# Side-chain swaps in a minibinder against a bacterial DUF3795 protein

The starting design is a helical minibinder of 81 residues that lays its third and fourth helices against the target, a bacterial DUF3795 domain-containing protein.

Target: MSNELIAYCGLYCGACSFKVGFEENNMEHIISMPSIYDNFKNTPPEFCPGCRLENQCGDCDIRTCARDKKIEYCSLCDDFPCVKLMNFTSDGKPHHAKSIENLILLKDIGEEKWLEVQQEKWKCKCNTKYSWYMTKCVNCKE

Starting binder: SDEIVAELQRRADESTDEPDEIVAKALRRLERRVSVREQLIAFTRFLGPFIAENGPPSERQLEMVAELRARYRADEARRRQ

Structure prediction before any mutation:
Amino acid sequence: MSNELIAYCGLYCGACSFKVGFEENNMEHIISMPSIYDNFKNTPPEFCPGCRLENQCGDCDIRTCARDKKIEYCSLCDDFPCVKLMNFTSDGKPHHAKSIENLILLKDIGEEKWLEVQQEKWKCKCNTKYSWYMTKCVNCKE
Amino acid sequence: SDEIVAELQRRADESTDEPDEIVAKALRRLERRVSVREQLIAFTRFLGPFIAENGPPSERQLEMVAELRARYRADEARRRQ
């Protein structure tokens, strides 16, 4: 169960609004997104159970590669960091830019400690979960 | 670490050197300032946007990544003993 929050590419799924929606079974996090994401509010998105399940949103070359190599995450790969990951970190999405750093930390400190670090990073001062897609906390509005 | 990456990006933007020399200088600056672990993090974070702007990595740039990877793995092995 803890692995469901750890993507093969080193993203922390606990900071994903679609995963939060899956876990809480509600749209509160999606509805609170900035207006540039309003299309999700009008066309309900499928929630994401996590990167490791077969029917999550979209195809992912990194997930396919890691599964084919039978590794739990990309920092365990002999070719880490590879061009596939470097392309991922440079695709213009801020949370993707941290992927390689996250993976190095994950290997160094293990899953349990890593989850603690990520949870604290993506938690607002008011203890509400914060996400990659938000510029403000849903509770504090800051 | 974010400050170091931003400094490397700024220096690259200001440079008139050839792309491979820009990347090599970025790596040498890291080698003087931070651990191998931090070099791998910062260098790959520098190289990602550089590749996006300048095209796929050259053979020399890939060799620099491979050498740094090897140094990181050697350092990792020493820490586990």

On binder helix 3, Leu40, Ile41 and Thr44 cover a largely nonpolar target patch around Pro81, Ile100 and Ile104, while Arg37 pairs with target Asp108. Helix 4 follows the target loop from Cys77 to Phe80 and also reaches target Lys107.

All structures and binding outcomes here are predicted rather than measured. Each variant is compared with its parent, the best design up to that point.

## R11L+V36I

Binder Arg11 in helix 1 and Val36 in helix 3 have no lasting contact with the target. For R11L+V36I, the model expects binding to rise, and the variant becomes the parent. Neither new residue engages the target, although binder Leu40 gains target Ile100, and binder Arg37 and Arg73 shed some contacts. The effect may be indirect, and neither swap can be credited alone.

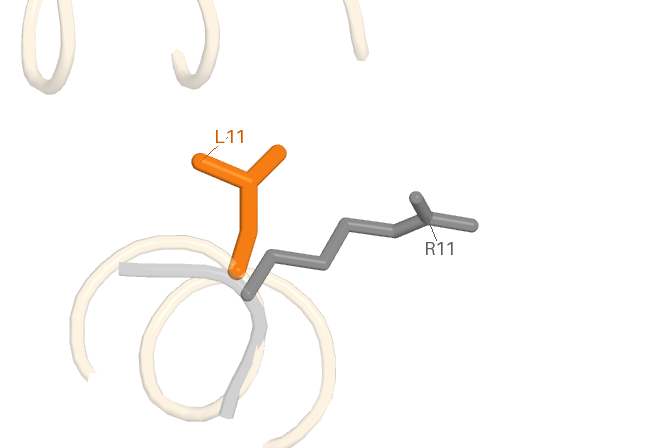
R11L, with the old side chain gray and the new one orange; target residues, blue in close-ups, are too distant to appear. Only one of the repeated predictions is pictured each time, with dashes for its possible hydrogen bonds; some don't hold up in repeat predictions, and the text doesn't count them.

## R37L

Binder Arg37 in helix 3 forms a salt bridge with target Asp108. Introducing R37L sharply decreases predicted affinity. The binder can no longer be placed reliably, which suggests that the charge pair helps anchor it.

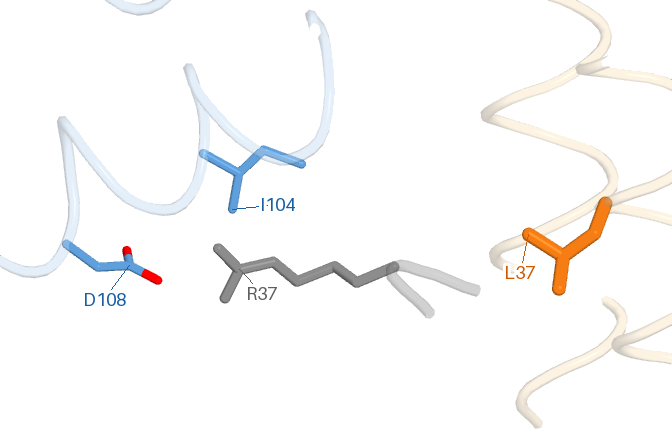
R37L overlaid on the parent's pose, beside target Ile104 and Asp108.

## R69Q

Binder Arg69 in helix 4 rests against target Pro81 and hydrogen-bonds to its backbone. R69Q leaves the modelled hold looser than the parent's. Glutamine keeps both interactions, so the contacts do not explain the loss. A positive charge may be useful near this acidic loop.

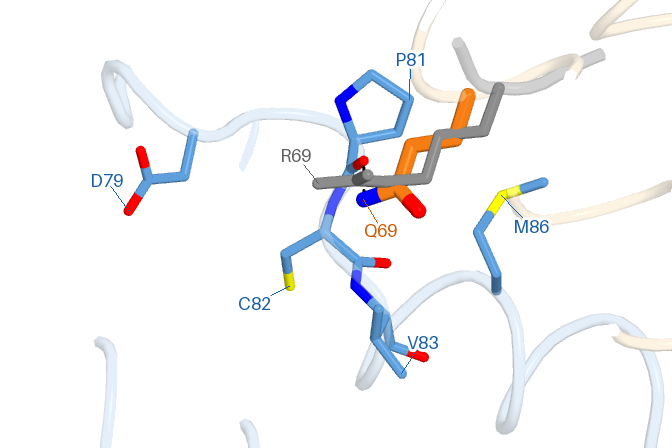
R69Q with target Asp79, Pro81, Cys82, Val83 and Met86.

## R73T

Binder Arg73 in helix 4 lies against target Asp79 and hydrogen-bonds to the backbone of target Phe80. The R73T variant probably binds less strongly, according to the prediction. Threonine makes no persistent contact, and the binder shifts, trading contacts elsewhere. The side chain seems too short to reach the loop.

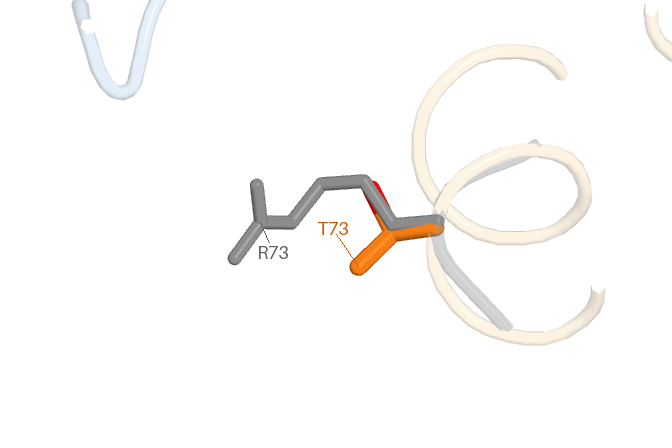
R73T with the parent overlaid on the new pose and no target residue near enough to draw.

## R73Y

An aromatic ring replaces the same arginine, the binder's link to target Asp79 and Phe80. Modelling R73Y suggests poorer binding. Tyrosine hydrogen-bonds to the backbone of target Cys77, but the binder moves, gaining some packing while losing contacts with target Met86, Ser90 and Ile100. Reach alone apparently cannot replace arginine's charge and flexibility.

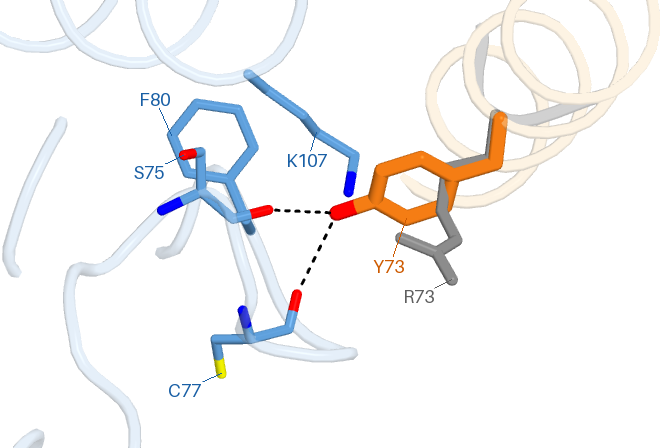
R73Y with the parent overlaid on the new pose, near target Ser75, Cys77, Phe80 and Lys107.

## R45F

Binder Arg45 in helix 3 forms a salt bridge with target Glu101 but also sits near the like charge of target Lys98. R45F is predicted to be detrimental to binding. Phenylalanine leans on Lys98, and binder Ile51 loses its packing against target Ser90. Losing the salt bridge plausibly costs more than relieving the repulsion returns.

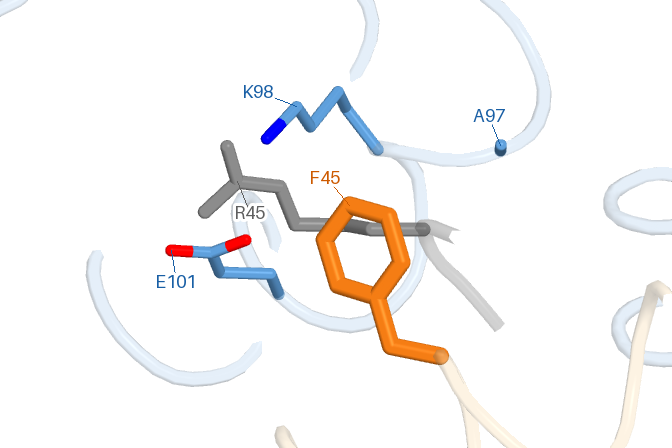
R45F with target Ala97, Lys98 and Glu101.

## R37E+R73Y

This pair reverses the binder charge facing target Asp108 and replaces the arginine at target Asp79 and Phe80. For R37E+R73Y, the model expects binding to fall steeply. No dependable bound arrangement emerges. Since R73Y alone does less harm, repulsion between binder Glu37 and target Asp108 probably adds to the damage.

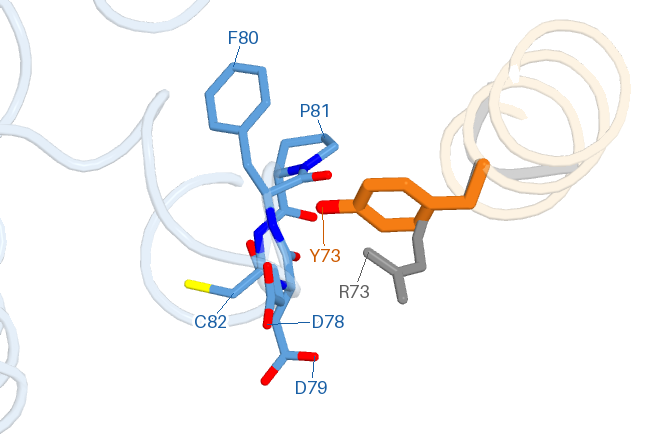
The R73Y swap of this pair, overlaid on the parent's pose beside target Asp78 through Cys82.

## I41N

Binder Ile41 in helix 3 nestles against target Glu101 and Ile104. Introducing I41N decreases computed affinity. The binder's placement becomes uncertain, perhaps because a polar amide is a poor cover for the hydrocarbon of target Ile104.

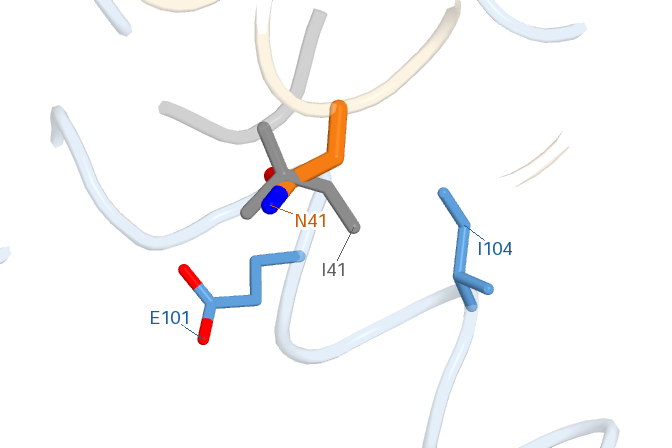
I41N with target Glu101 and Ile104.

## G48H

Binder Gly48 in helix 3 only grazes target Thr89 and Gly92. G48H leaves the predicted grip weaker. Histidine does pack against target Gly92 and Ala97, so added contact is no guarantee of improvement. A bulky polar ring may be costly to fit here.

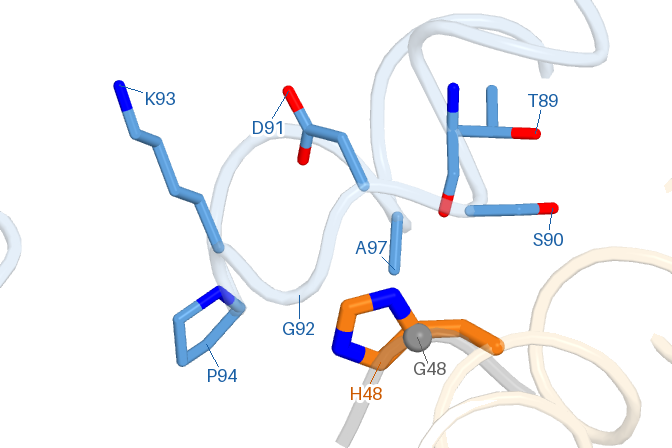
G48H with target Thr89 through Pro94 and Ala97.

## P49F

Binder Pro49 in helix 3 makes only glancing contact with target Ala97. The P49F variant is expected to bind far more strongly and becomes the parent. Phenylalanine meets target Ser90, and the binder resettles: its Asp2, Arg37 and Thr44 gain contacts with target Lys98, Ile104 and Pro81, respectively, while its Arg45 salt bridge and some other packing disappear. The benefit could come from the ring or from freeing the backbone of proline's constraint.

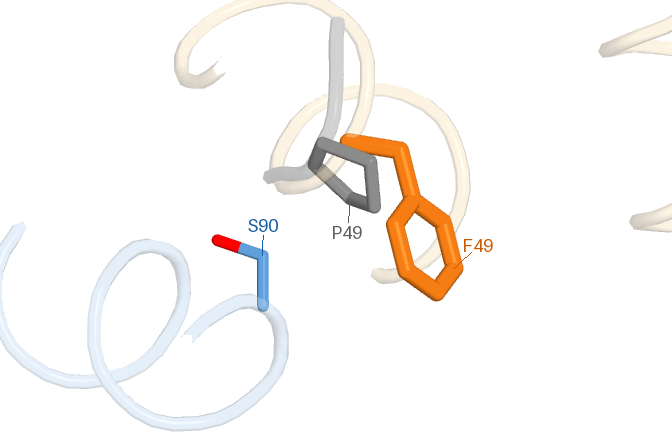
P49F with the preceding parent overlaid on the new pose, beside target Ser90.

## A52L

Binder Ala52 in helix 3 brushes target Ser90. Modelling A52L suggests much poorer binding. Leucine likewise only brushes Ser90, and binder Val65 gains contact with target Met86. These contacts leave the large loss unexplained.

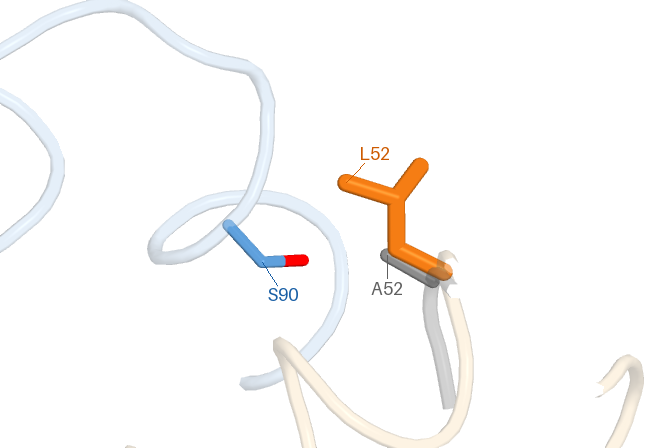
A52L beside target Ser90.

## A52G+R73F

In the current parent, Ala52 skims target Ser90, while Arg73 packs against target Asp78 and hydrogen-bonds to the target backbone at Cys77 and Asp78. A52G+R73F is predicted to be highly detrimental. Glycine makes no stable contact, phenylalanine leaves the loop for target Lys107, and binder Glu76 loses its salt bridge to that lysine. The missing polar interactions are a plausible cause, but the effects of the swaps cannot be separated.

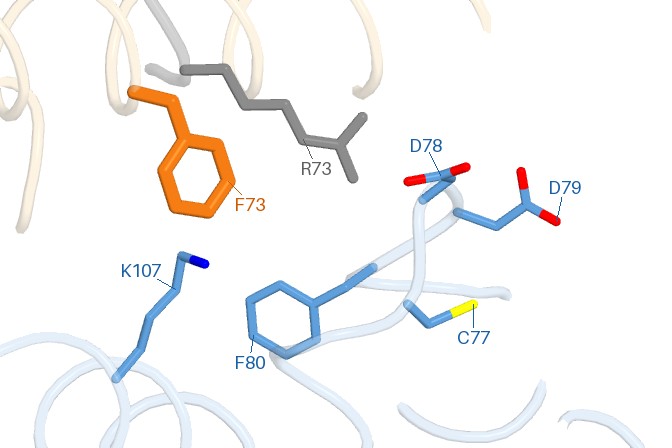
The R73F swap of this pair, with target Cys77 through Phe80 and Lys107.

## I51S

Binder Ile51 in helix 3 now scarcely reaches target Asn87. For I51S, the model expects binding to fall. Serine has no lasting target contact, although binder Arg45 gains a hydrogen bond to the backbone of target Ala97. Isoleucine may support the binder's own packing, which the interface contacts would not reveal.

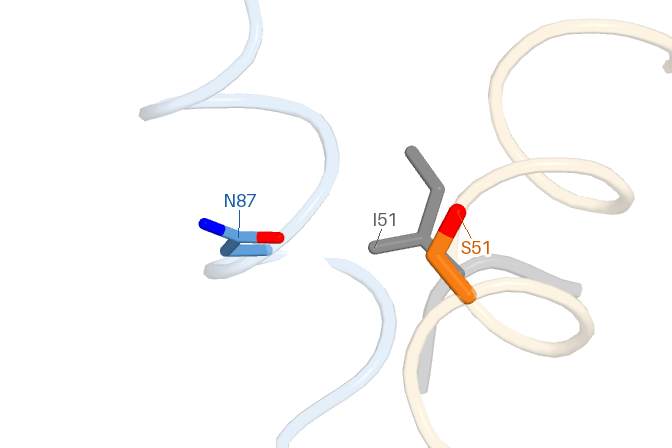
I51S beside target Asn87.

## Q9A

Binder Gln9 in helix 1 does not engage the target. Introducing Q9A leaves predicted affinity about the same, and the swap is not kept. Alanine is equally disengaged, as expected for a position outside the interface.

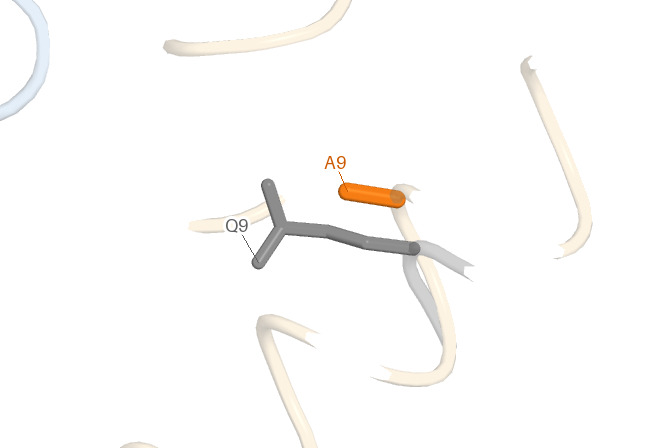
Q9A, with no target residue close enough to show.

## F49Q

Binder Phe49 rests on target Ser90. F49Q leaves the modelled hold tighter, and the variant becomes the parent. Gln49 makes a backbone hydrogen bond to Ser90, replacing one from binder Gly48. The ring is evidently dispensable. Both replacements for proline restore a backbone NH, which may explain their shared advantage.

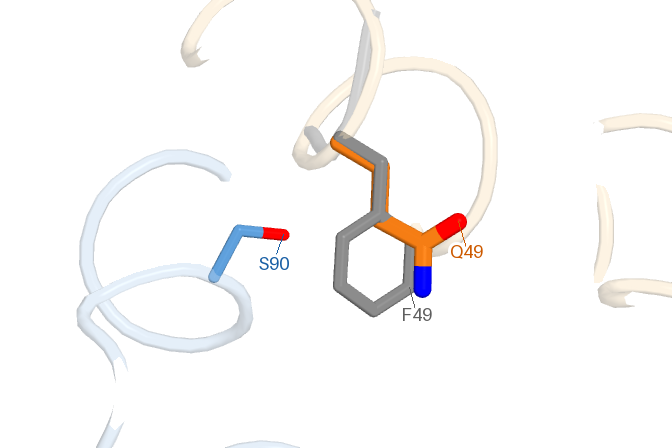
F49Q beside target Ser90.

## T44V

Binder Thr44 in helix 3 sits against target Pro81 and Met86. The T44V variant probably binds less strongly in the model. Valine keeps those contacts and adds target Ile100. Binder Gly48 regains its bond to target Ser90, but binder Arg69 loses one to the backbone of target Asp79. Because valine and threonine are similar in shape, the hydroxyl may help set the binder's position.

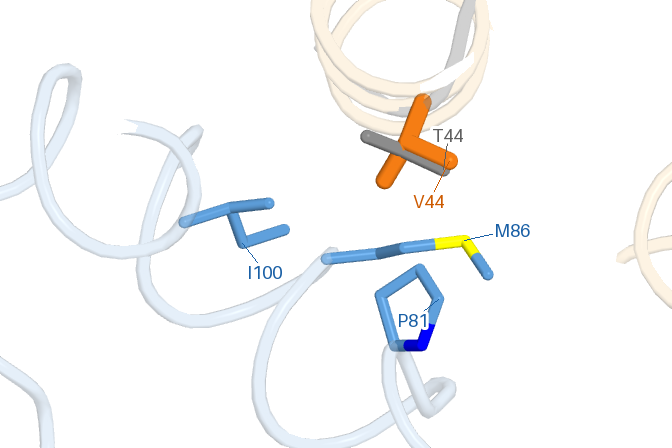
T44V with target Pro81, Met86 and Ile100.

## L40R

Binder Leu40 in helix 3 spans target Pro81 and Ile104. Modelling L40R suggests far poorer binding. The binder finds no convincing placement, probably because a long, charged side chain is ill suited to this nonpolar patch.

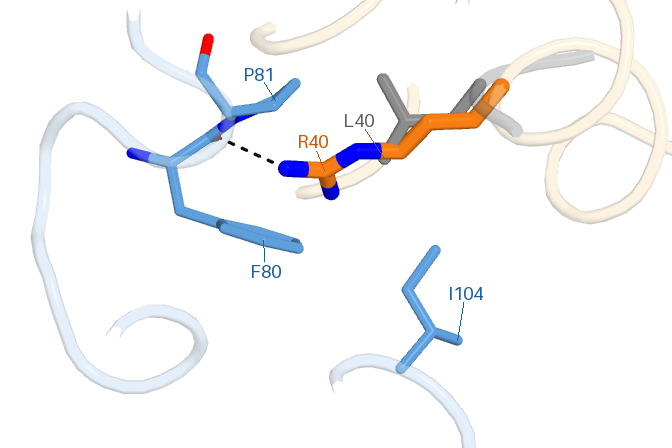
L40R with target Phe80, Pro81 and Ile104.

## R11L+V36I+P49Q

The best design overall carries R11L+V36I+P49Q. It is predicted to bind far better than the starting design, and its interface is modelled with confidence.

Final binder: SDEIVAELQRLADESTDEPDEIVAKALRRLERRVSIREQLIAFTRFLGQFIAENGPPSERQLEMVAELRARYRADEARRRQ

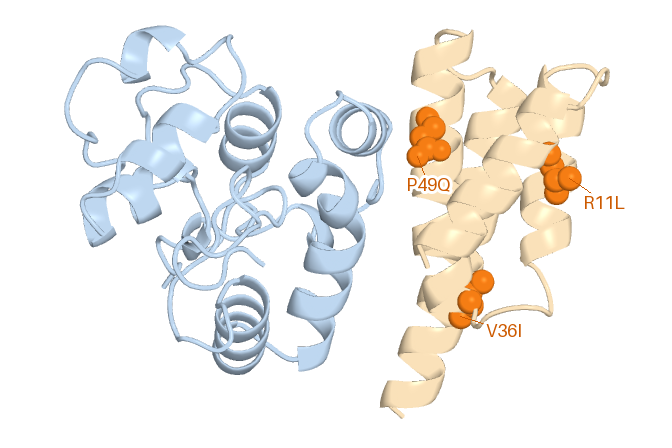
The final complex, with the target pale blue, the binder pale orange and the side chains changed by R11L+V36I+P49Q as orange spheres.

## What the target wants from a binder

The predictions favor a nonpolar center, with binder Leu40 and Ile41 covering the target's Pro81 and Ile104 patch and threonine, rather than valine, beside them at position 44. Around this center they favor long, positive side chains: binder Arg37 for target Asp108, and binder Arg69 and Arg73 for the backbone of the acidic loop from Cys77 to Phe80. Binder Asp2 and Glu76 add salt bridges to target Lys98 and Lys107, though neither is tested by a swap.

Near target Ser90, the predictions prefer glutamine at binder position 49, then phenylalanine, over proline. They argue against extra bulk at binder positions 48 and 52, charged or polar replacements at 40, 41 and 51, and giving up the arginines at 37, 45, 69 and 73.